# Reading the interface between a minibinder and a DUF2188 protein

The target is a DUF2188 domain-containing protein.

Target sequence: MPKGIVLLATPEGWRHSVLTEDGGMHCGRLTDVSVNADPAEARAAAAATVAELAHDFHETRVDVTWNPPREPGSWTAQVTVAASSPNTFP

Starting binder sequence: SKISAREFLKRFSKLLKKSGGKFDEELVNKIIEEFGPIVSVIKKNGEYYIRVRKDYKDGVINIIGKALVVKDTGSGAIIKLETLFKAL

This is the structural model for those sequences.
């Protein structure tokens, strides 16, 4: 199960790493996101990638919560399973 | 412009051969740097896999054969790196 995301802006594009609870890792580069894209667009695409991973491997819905930025060009997020409450709207 | 599935596999095979079949973080970084738009790398239980993006998966499967595919999903095809290395 995904538990975290690291997103990095690089000269070649937006690189992401998805950390899983078993100590595994899914690494790639965002597709269809310009190197010059707004970081918010890149974060949304990274979250979509994690949603695909959770669906494809675990048949599970997840919520992605982005941490406050600490360094330019680097973003991290927490990933939580929505198993007990798949819809978080009251 | 977008490279073909055949050209991707030719270049990917060269990278795997240069690594000597050693699957580690250094190889992962090289794969992401060179082929990140086409594949992503999955590490699970000490094994390495690639996921080939959905718009490349049919071309790749056509070349390497369906038997090498661990899982074919809507988002792409998953192939064990060791198996692909042995086949190339």
């Amino acid at each position: 199960m995904p538990k975290g995301i690291v997103l990095l802006a690089t000269p070649e594009g937006w690189r992401h790493s998805v950390l899983t609870e078993d100590g595994g890792m899914h690494c790639g580069r965002l597709t269809d996101v310009s190197v010059n894209a707004d970081p918010a667009e890149a974060r949304a695409a990274a979250a979509a990638t994690v949603a695909e991973l959770a669906h494809d491997f675990h048949e599970t819905r997840v919520d992605v919560t982005w941490n406050p930025p600490r360094e330019p060009g680097s973003w991290t997020a927490q990933v939580t399973v929505a198993a007990s409450s798949p819809n978080t709207f009251p | 412009s977008k490279i073909s599935a055949r050209e991707f596999l030719k270049r990917f095979s060269k990278l795997l051969k240069k690594s000597g079949g050693k699957f580690d973080e250094e190889l992962v970084n090289k794969i992401i740097e060179e082929f990140g738009p086409i594949v992503s790398v999955i590490k699970k239980n000490g094994e390495y896999y690639i996921r080939v993006r959905k718009d490349y998966k049919d071309g790749v499967i056509n070349i390497i054969g369906k038997a090498l595919v661990v899982k074919d999903t809507g988002s792409g095809a998953i192939i064990k790196l060791e198996t692909l290395f042995k086949a190339l």

All structures and binding effects here are predictions from computer models, and none is measured.

## The first strand and the loops

We begin with the binder mutation I42E, whose predicted grip on the target is looser than before. In the binder's first strand, I42 rests against target H26 and F57; with glutamate, the complex cannot be modelled reliably. A charge probably sits poorly against these rings. The starting design remains the template, our best design so far and the basis for the next step.

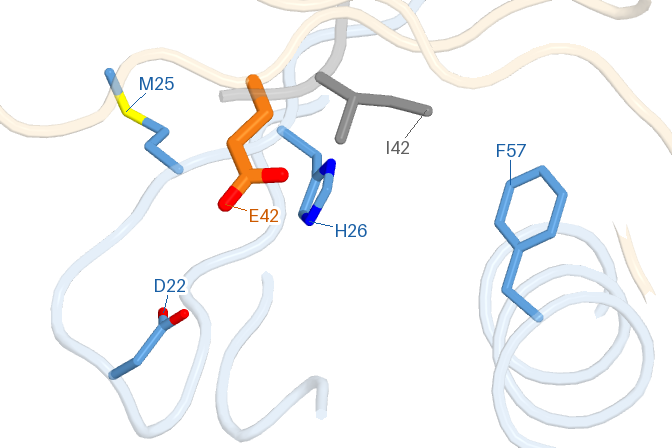
Binder I42E near target D22, M25, H26 and F57, with the old side chain gray, the new one orange and target residues blue. Dashes in these pictures mark polar contacts in a single prediction; the discussion ignores those that don't recur across predictions.

P37D: a better binder, by prediction. The loop proline lies against target R29, whereas aspartate only grazes R29 and T31. Elsewhere, binder K71 gains contact with target F57. A negative charge near an arginine may help even without close packing. D37 joins the template.

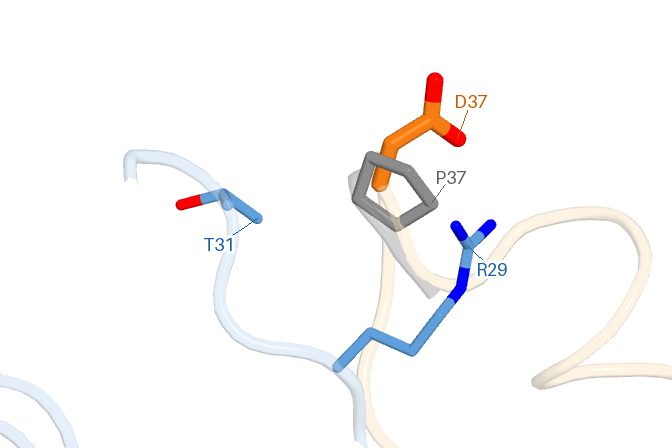
Binder P37D beside target R29 and T31.

What G74E does to predicted binding is essentially nothing. Neither glycine nor glutamate makes a lasting target contact from this loop. Binder E33 is no longer close to the like charge of target E12, but binder K71 loses target F57, and these changes may offset each other. The template stays as it is.

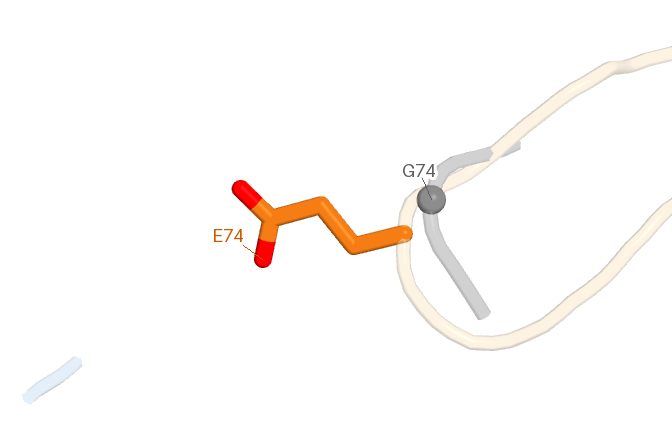
Binder G74E, with no target residue close enough to draw.

## Facing the target's helix and R15

In a word, the prediction for R51E is worse, and by a wide margin. R51, in the binder's second strand, forms a salt bridge with E52 on the target's helix. The variant has no dependable bound structure. Reversing the charge likely turns attraction into repulsion, especially with target D56 nearby. We keep R51.

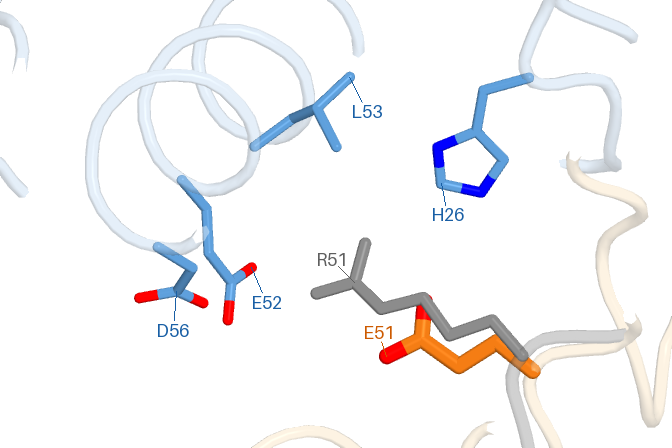
Binder R51E near target H26, E52, L53 and D56.

With E33D and I78V together, the modelled grip is tighter than before. In the binder's second helix, E33 sits near the like charge of target E12. The shorter D33 avoids this, forms a salt bridge with target R15 and keeps the backbone hydrogen bond to target R29. In the fourth strand, V78 touches target F57 as isoleucine did.

Binder K44 also gains a salt bridge to target D22, while binder S40 lets go of target H26. The charge pairing looks helpful, but neither mutation can be credited alone. Both enter the template.

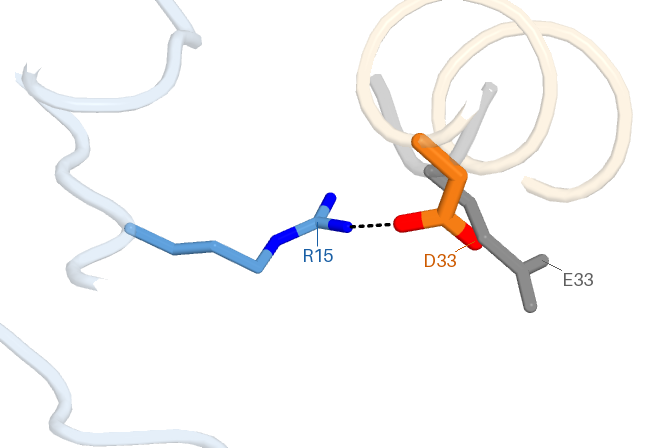
Binder E33D beside target R15.

S75N: a far better binder, according to the model. The loop serine contacts target E52 and D56 and hydrogen-bonds to D56. Asparagine stays against both, now with a backbone hydrogen bond to D56, and binder R51 gains a salt bridge to that same aspartate. The gain may reflect a better fit of this whole polar patch against the acidic helix. N75 is carried forward.

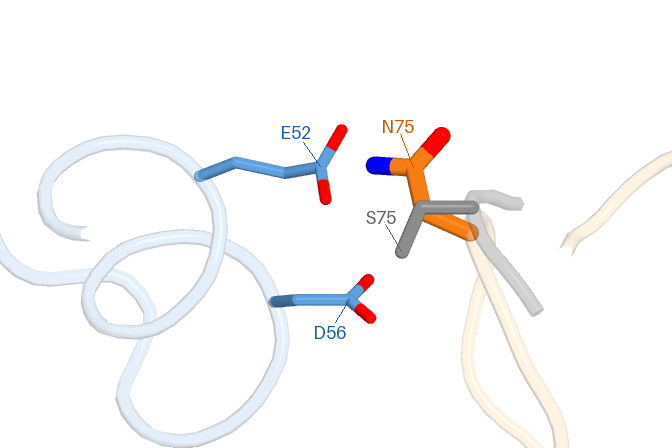
Binder S75N beside target E52 and D56.

## The paired strands and the patch around target F57

What S40D and V78L together do to computed binding is reduce it sharply. In the template, first-strand S40 only brushes target C27 and G28, and V78 leans on target F57. The variant cannot be placed on the target with confidence, so no new contacts tell us which mutation is responsible. Neither is kept.

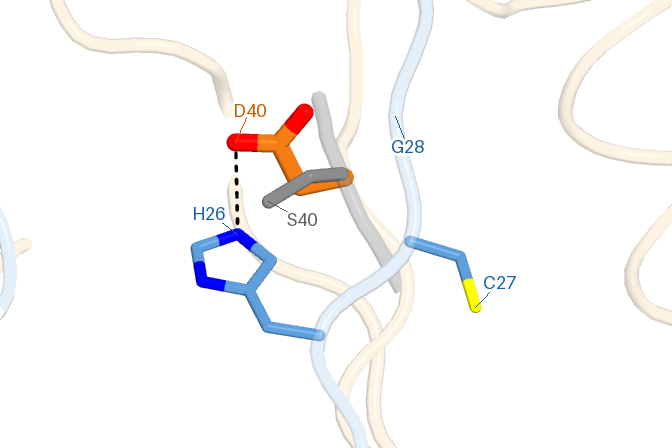
Binder S40D near target H26, C27 and G28.

Summed up briefly, V78F is predicted to be much worse. Phenylalanine reaches beyond target F57 to L53 and D56, while binder V28 gains target M25 and binder S40 regains target H26. However, the salt bridge from binder K44 to target D22 disappears, as does the packing of binder I32 against target R29 and binder R51 against target L53. The bulky ring may shift the whole binder, which is why extra local contact need not help. V78 stays.

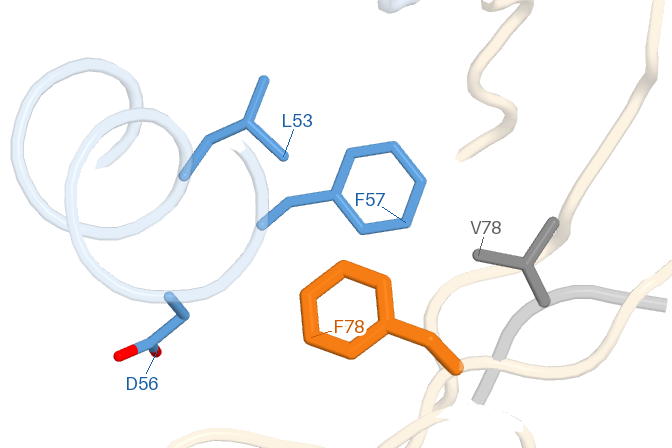
Binder V78F beside target L53, D56 and F57.

The variant carrying I32R and D37Q has a far looser predicted grip. From the second helix, binder I32 nestles against target R15, C27, G28 and R29, while binder D37 lightly touches target R29 and T31. No reliable complex emerges after the change. Adding a positive charge and removing a negative one near these arginines could both hurt. The template is unchanged.

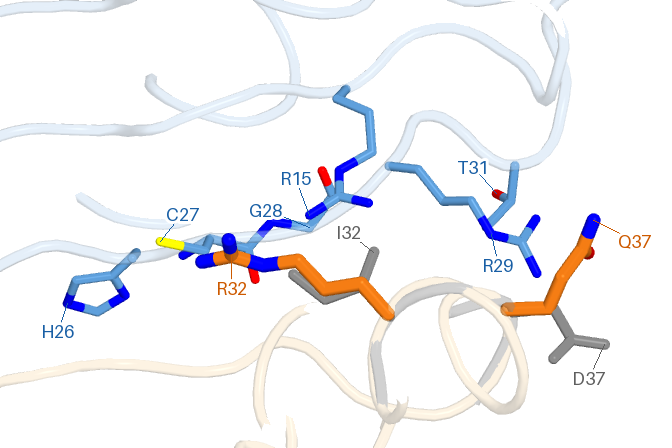
Binder I32R and D37Q, laid onto the template's pose, near target R15, C27, G28, R29 and T31.

S40D with K44R: a much worse binder in the model. Both sit in the first strand. D40 gains packing and a hydrogen bond with target H26, and R44 retains the salt bridge to target D22, though not lysine's packing there. Meanwhile, binder R51 comes away from target L53 and F57. S40D now appears in two unfavorable pairs, which makes it a suspect without isolating it. Both mutations are dropped.

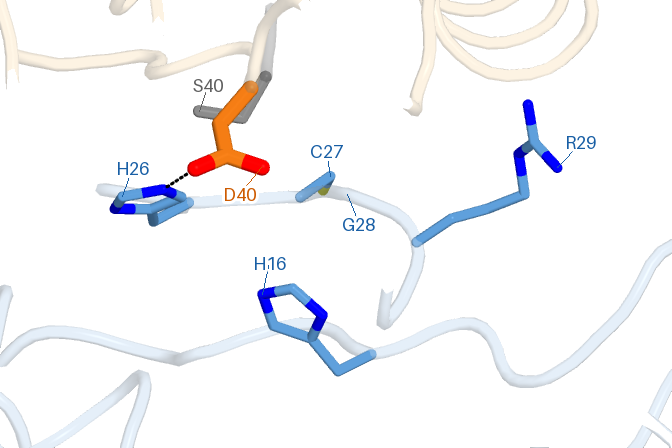
Binder S40D near target H16, H26, C27, G28 and R29.

What S40L does to expected binding is greatly reduce it. Serine's light touch on target C27 and G28 gives way to an uncertain bound arrangement. Next door, binder V41 pairs backbone to backbone with target C27, so a larger side chain at 40 may obstruct the meeting of the strands. A residue can matter simply by being small. We retain S40.

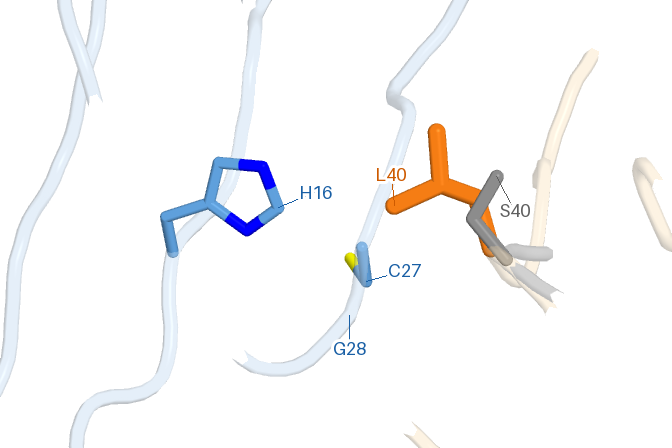
Binder S40L near target H16, C27 and G28.

## Around the target's acidic helix

If I had to sum up the prediction for R51N in a word, it would be neutral. Binder R51 forms salt bridges with target E52 and D56 and lies against L53 and F57; asparagine merely skims F57. Binder T73 trades its hydrogen bond to target D56 for contact with F57, binder R53 meets target T31, and binder N29 gains a backbone hydrogen bond to target R15.

These adjustments may compensate. Removing the positive charge seems tolerable where reversing it is not. The template keeps R51.

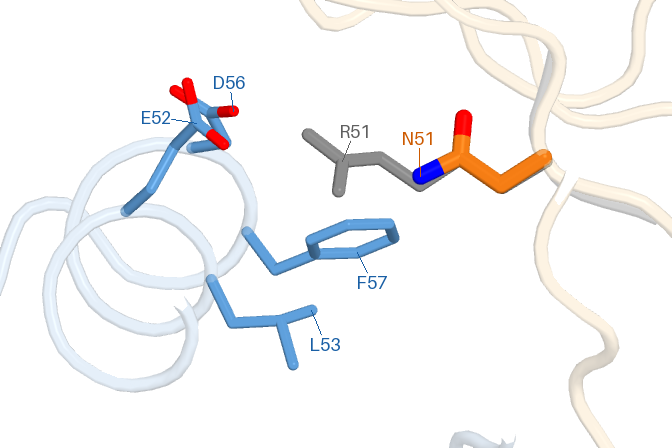
Binder R51N near target E52, L53, D56 and F57.

With N29D and R51P, the computed grip is far looser than before. In the template, second-helix N29 hydrogen-bonds to target R15 and R51 engages the target's helix; the variant yields no trustworthy complex. Proline lacks a backbone NH and often disrupts strands, making it a plausible cause, though this step cannot separate the two. Neither is adopted.

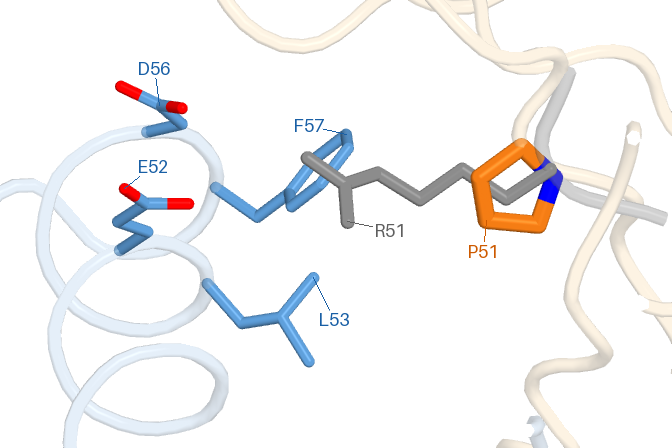
Binder R51P near target E52, L53, D56 and F57.

D55E with G74E: a better binder, as modelled. Binder loop position 55 has no consistent target contact before or after. At 74, glycine's backbone hydrogen bond to target D56 is replaced by a glutamate hydrogen bond to target H55, despite the nearby like charge of D56. G74E alone is neutral on the earlier template, so the gain could reflect its new surroundings, including binder N75, or an indirect effect of D55E. Both join the template.

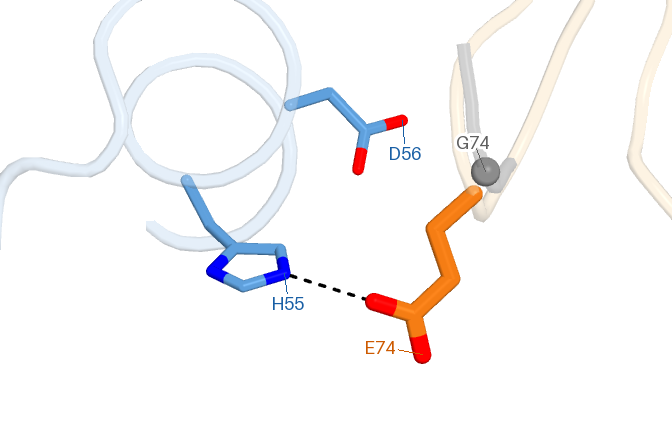
Binder G74E beside target H55 and D56.

## The binder's second helix and first strand

What I32R and D33K do to predicted binding is weaken it severely. Binder I32 normally fits against target R15, C27, G28 and R29, and binder D33 pairs with R15. With both made positive, the model finds no convincing placement. Repulsion from the target's arginines is a likely reason, perhaps along with lost isoleucine packing. The template stands.

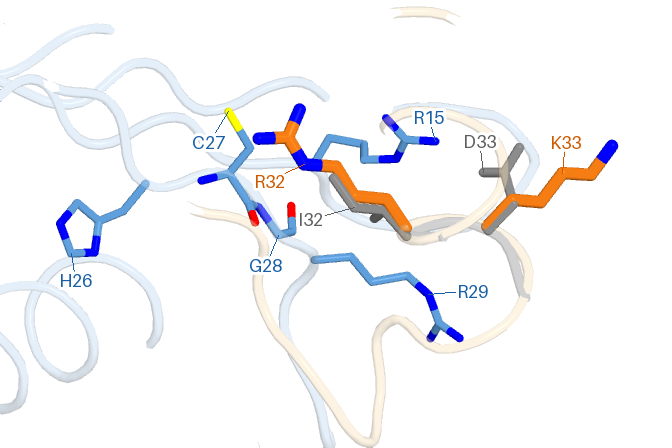
Binder I32R and D33K, laid onto the template's pose, near target R15, H26, C27, G28 and R29.

In one word, the forecast for I42H is worse. Histidine keeps isoleucine's contact with target H26 and even adds a hydrogen bond to it, so the contacts do not explain the loss. Taken with I42E, it suggests that this position values nonpolar surface. I42 remains.

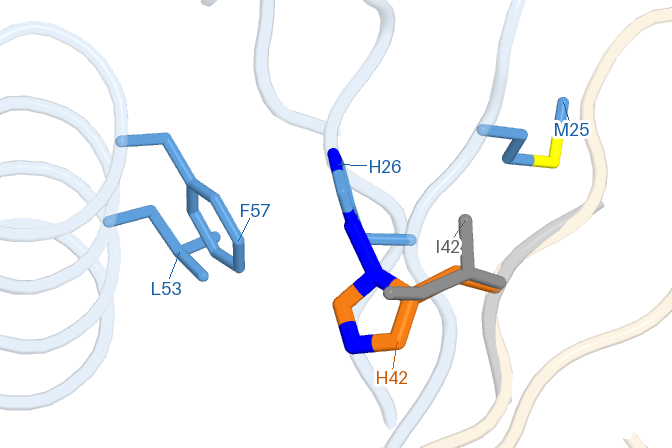
Binder I42H near target M25, H26, L53 and F57.

The N29D variant's expected grip is about as tight as before. Asparagine's hydrogen bonds to target R15 give way to a salt bridge with the same residue, apparently an even trade. This points toward R51P as the trouble in the earlier pair, although the template has since changed. We stay with N29.

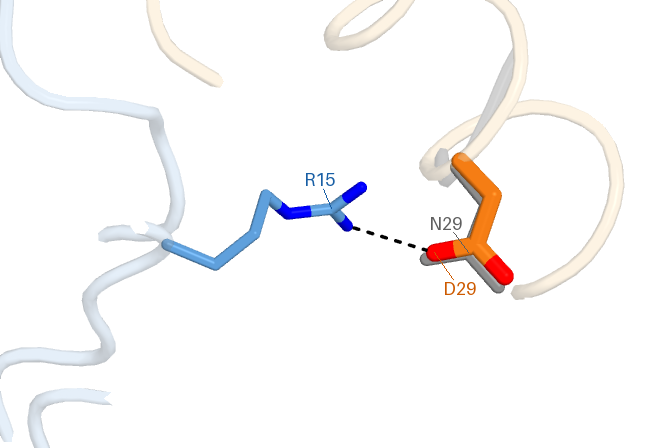
Binder N29D beside target R15.

D33K with N75M: a far worse binder, by computation. K33 touches target E12 and makes a backbone hydrogen bond to target R29, but the salt bridge to R15 is gone. M75 adds contact with target L53 while giving up the hydrogen bonds to D56.

Elsewhere, binder R53 gains a hydrogen bond to target T31, binder I32 stops packing against target R29, and binder K44 loses target D22. Each mutation removes a well-matched polar interaction, so either could be costly. Neither is retained.

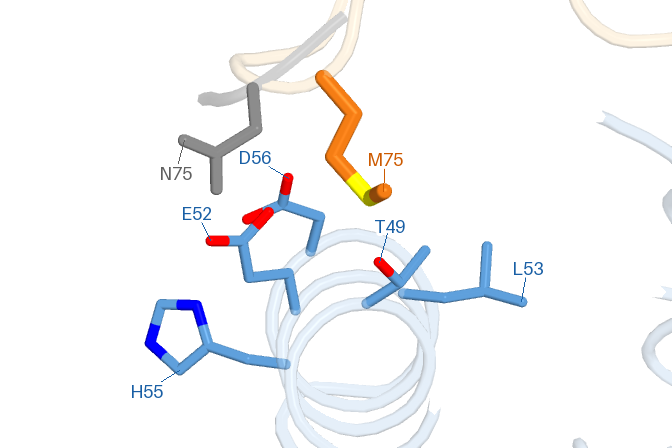
Binder N75M near target T49, E52, L53, H55 and D56.

What I42Y and K43L do to modelled binding is essentially nothing. Tyrosine extends the contact from target H26 to G24 and M25. L43 preserves the main-chain hydrogen bond with target M25, which needs no particular side chain. Binder K44 and T73 also gain contact with target G24 and F57, respectively, yet the broader interface brings no clear advantage. The template does not change.

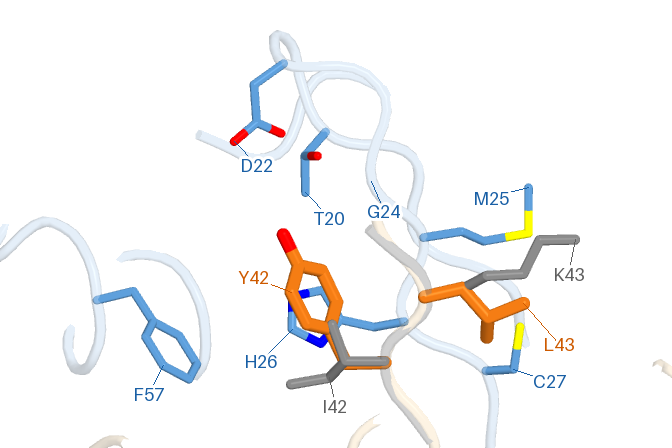
Binder I42Y and K43L near target D22, G24, M25, H26 and F57.

## What the target asks of a binder

The best design overall carries E33D, P37D, D55E, G74E, S75N and I78V. It has a confidently modelled interface and is predicted to bind far better than the start.

Final binder sequence: SKISAREFLKRFSKLLKKSGGKFDEELVNKIIDEFGDIVSVIKKNGEYYIRVRKEYKDGVINIIGKALVVKDTENGAVIKLETLFKAL

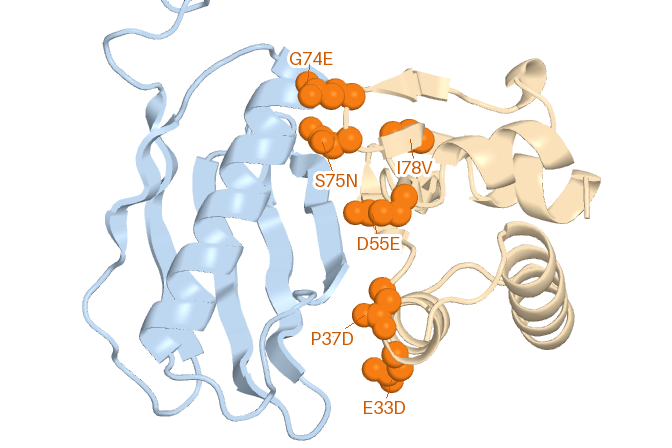
The final complex, with the target pale blue, the binder pale orange and side chains that differ from the start as orange spheres.

The predictions favor a binder whose first strand pairs with the target's, through the backbones of binder V41 and K43 and target C27 and M25. Alongside, they favor a small serine at binder position 40, a largely nonpolar side chain at 42, and K44 paired with target D22.

Facing target R15 and R29, the preferred arrangement is a hydrophobic I32 flanked by acids. In the final model, binder D33 forms a salt bridge with R15 and binder D37 with R29, while position 29 accepts asparagine or aspartate. Facing the target's helix, the predictions favor hydrogen bonding, most clearly from binder N75 to target D56, supported by binder T73 and accompanied by binder E74 reaching target H55. A compact V78 suits target F57, and binder position 51 can be arginine or asparagine.

The single mutations that the predictions disfavor are leucine at binder position 40, glutamate or histidine at 42, glutamate at 51 and phenylalanine at 78. Evidence from pairs alone also cautions against positive charge at 32 or 33, aspartate at 40, proline at 51 and methionine at 75. Throughout, suitable size and charge are better guides to predicted binding than added contact.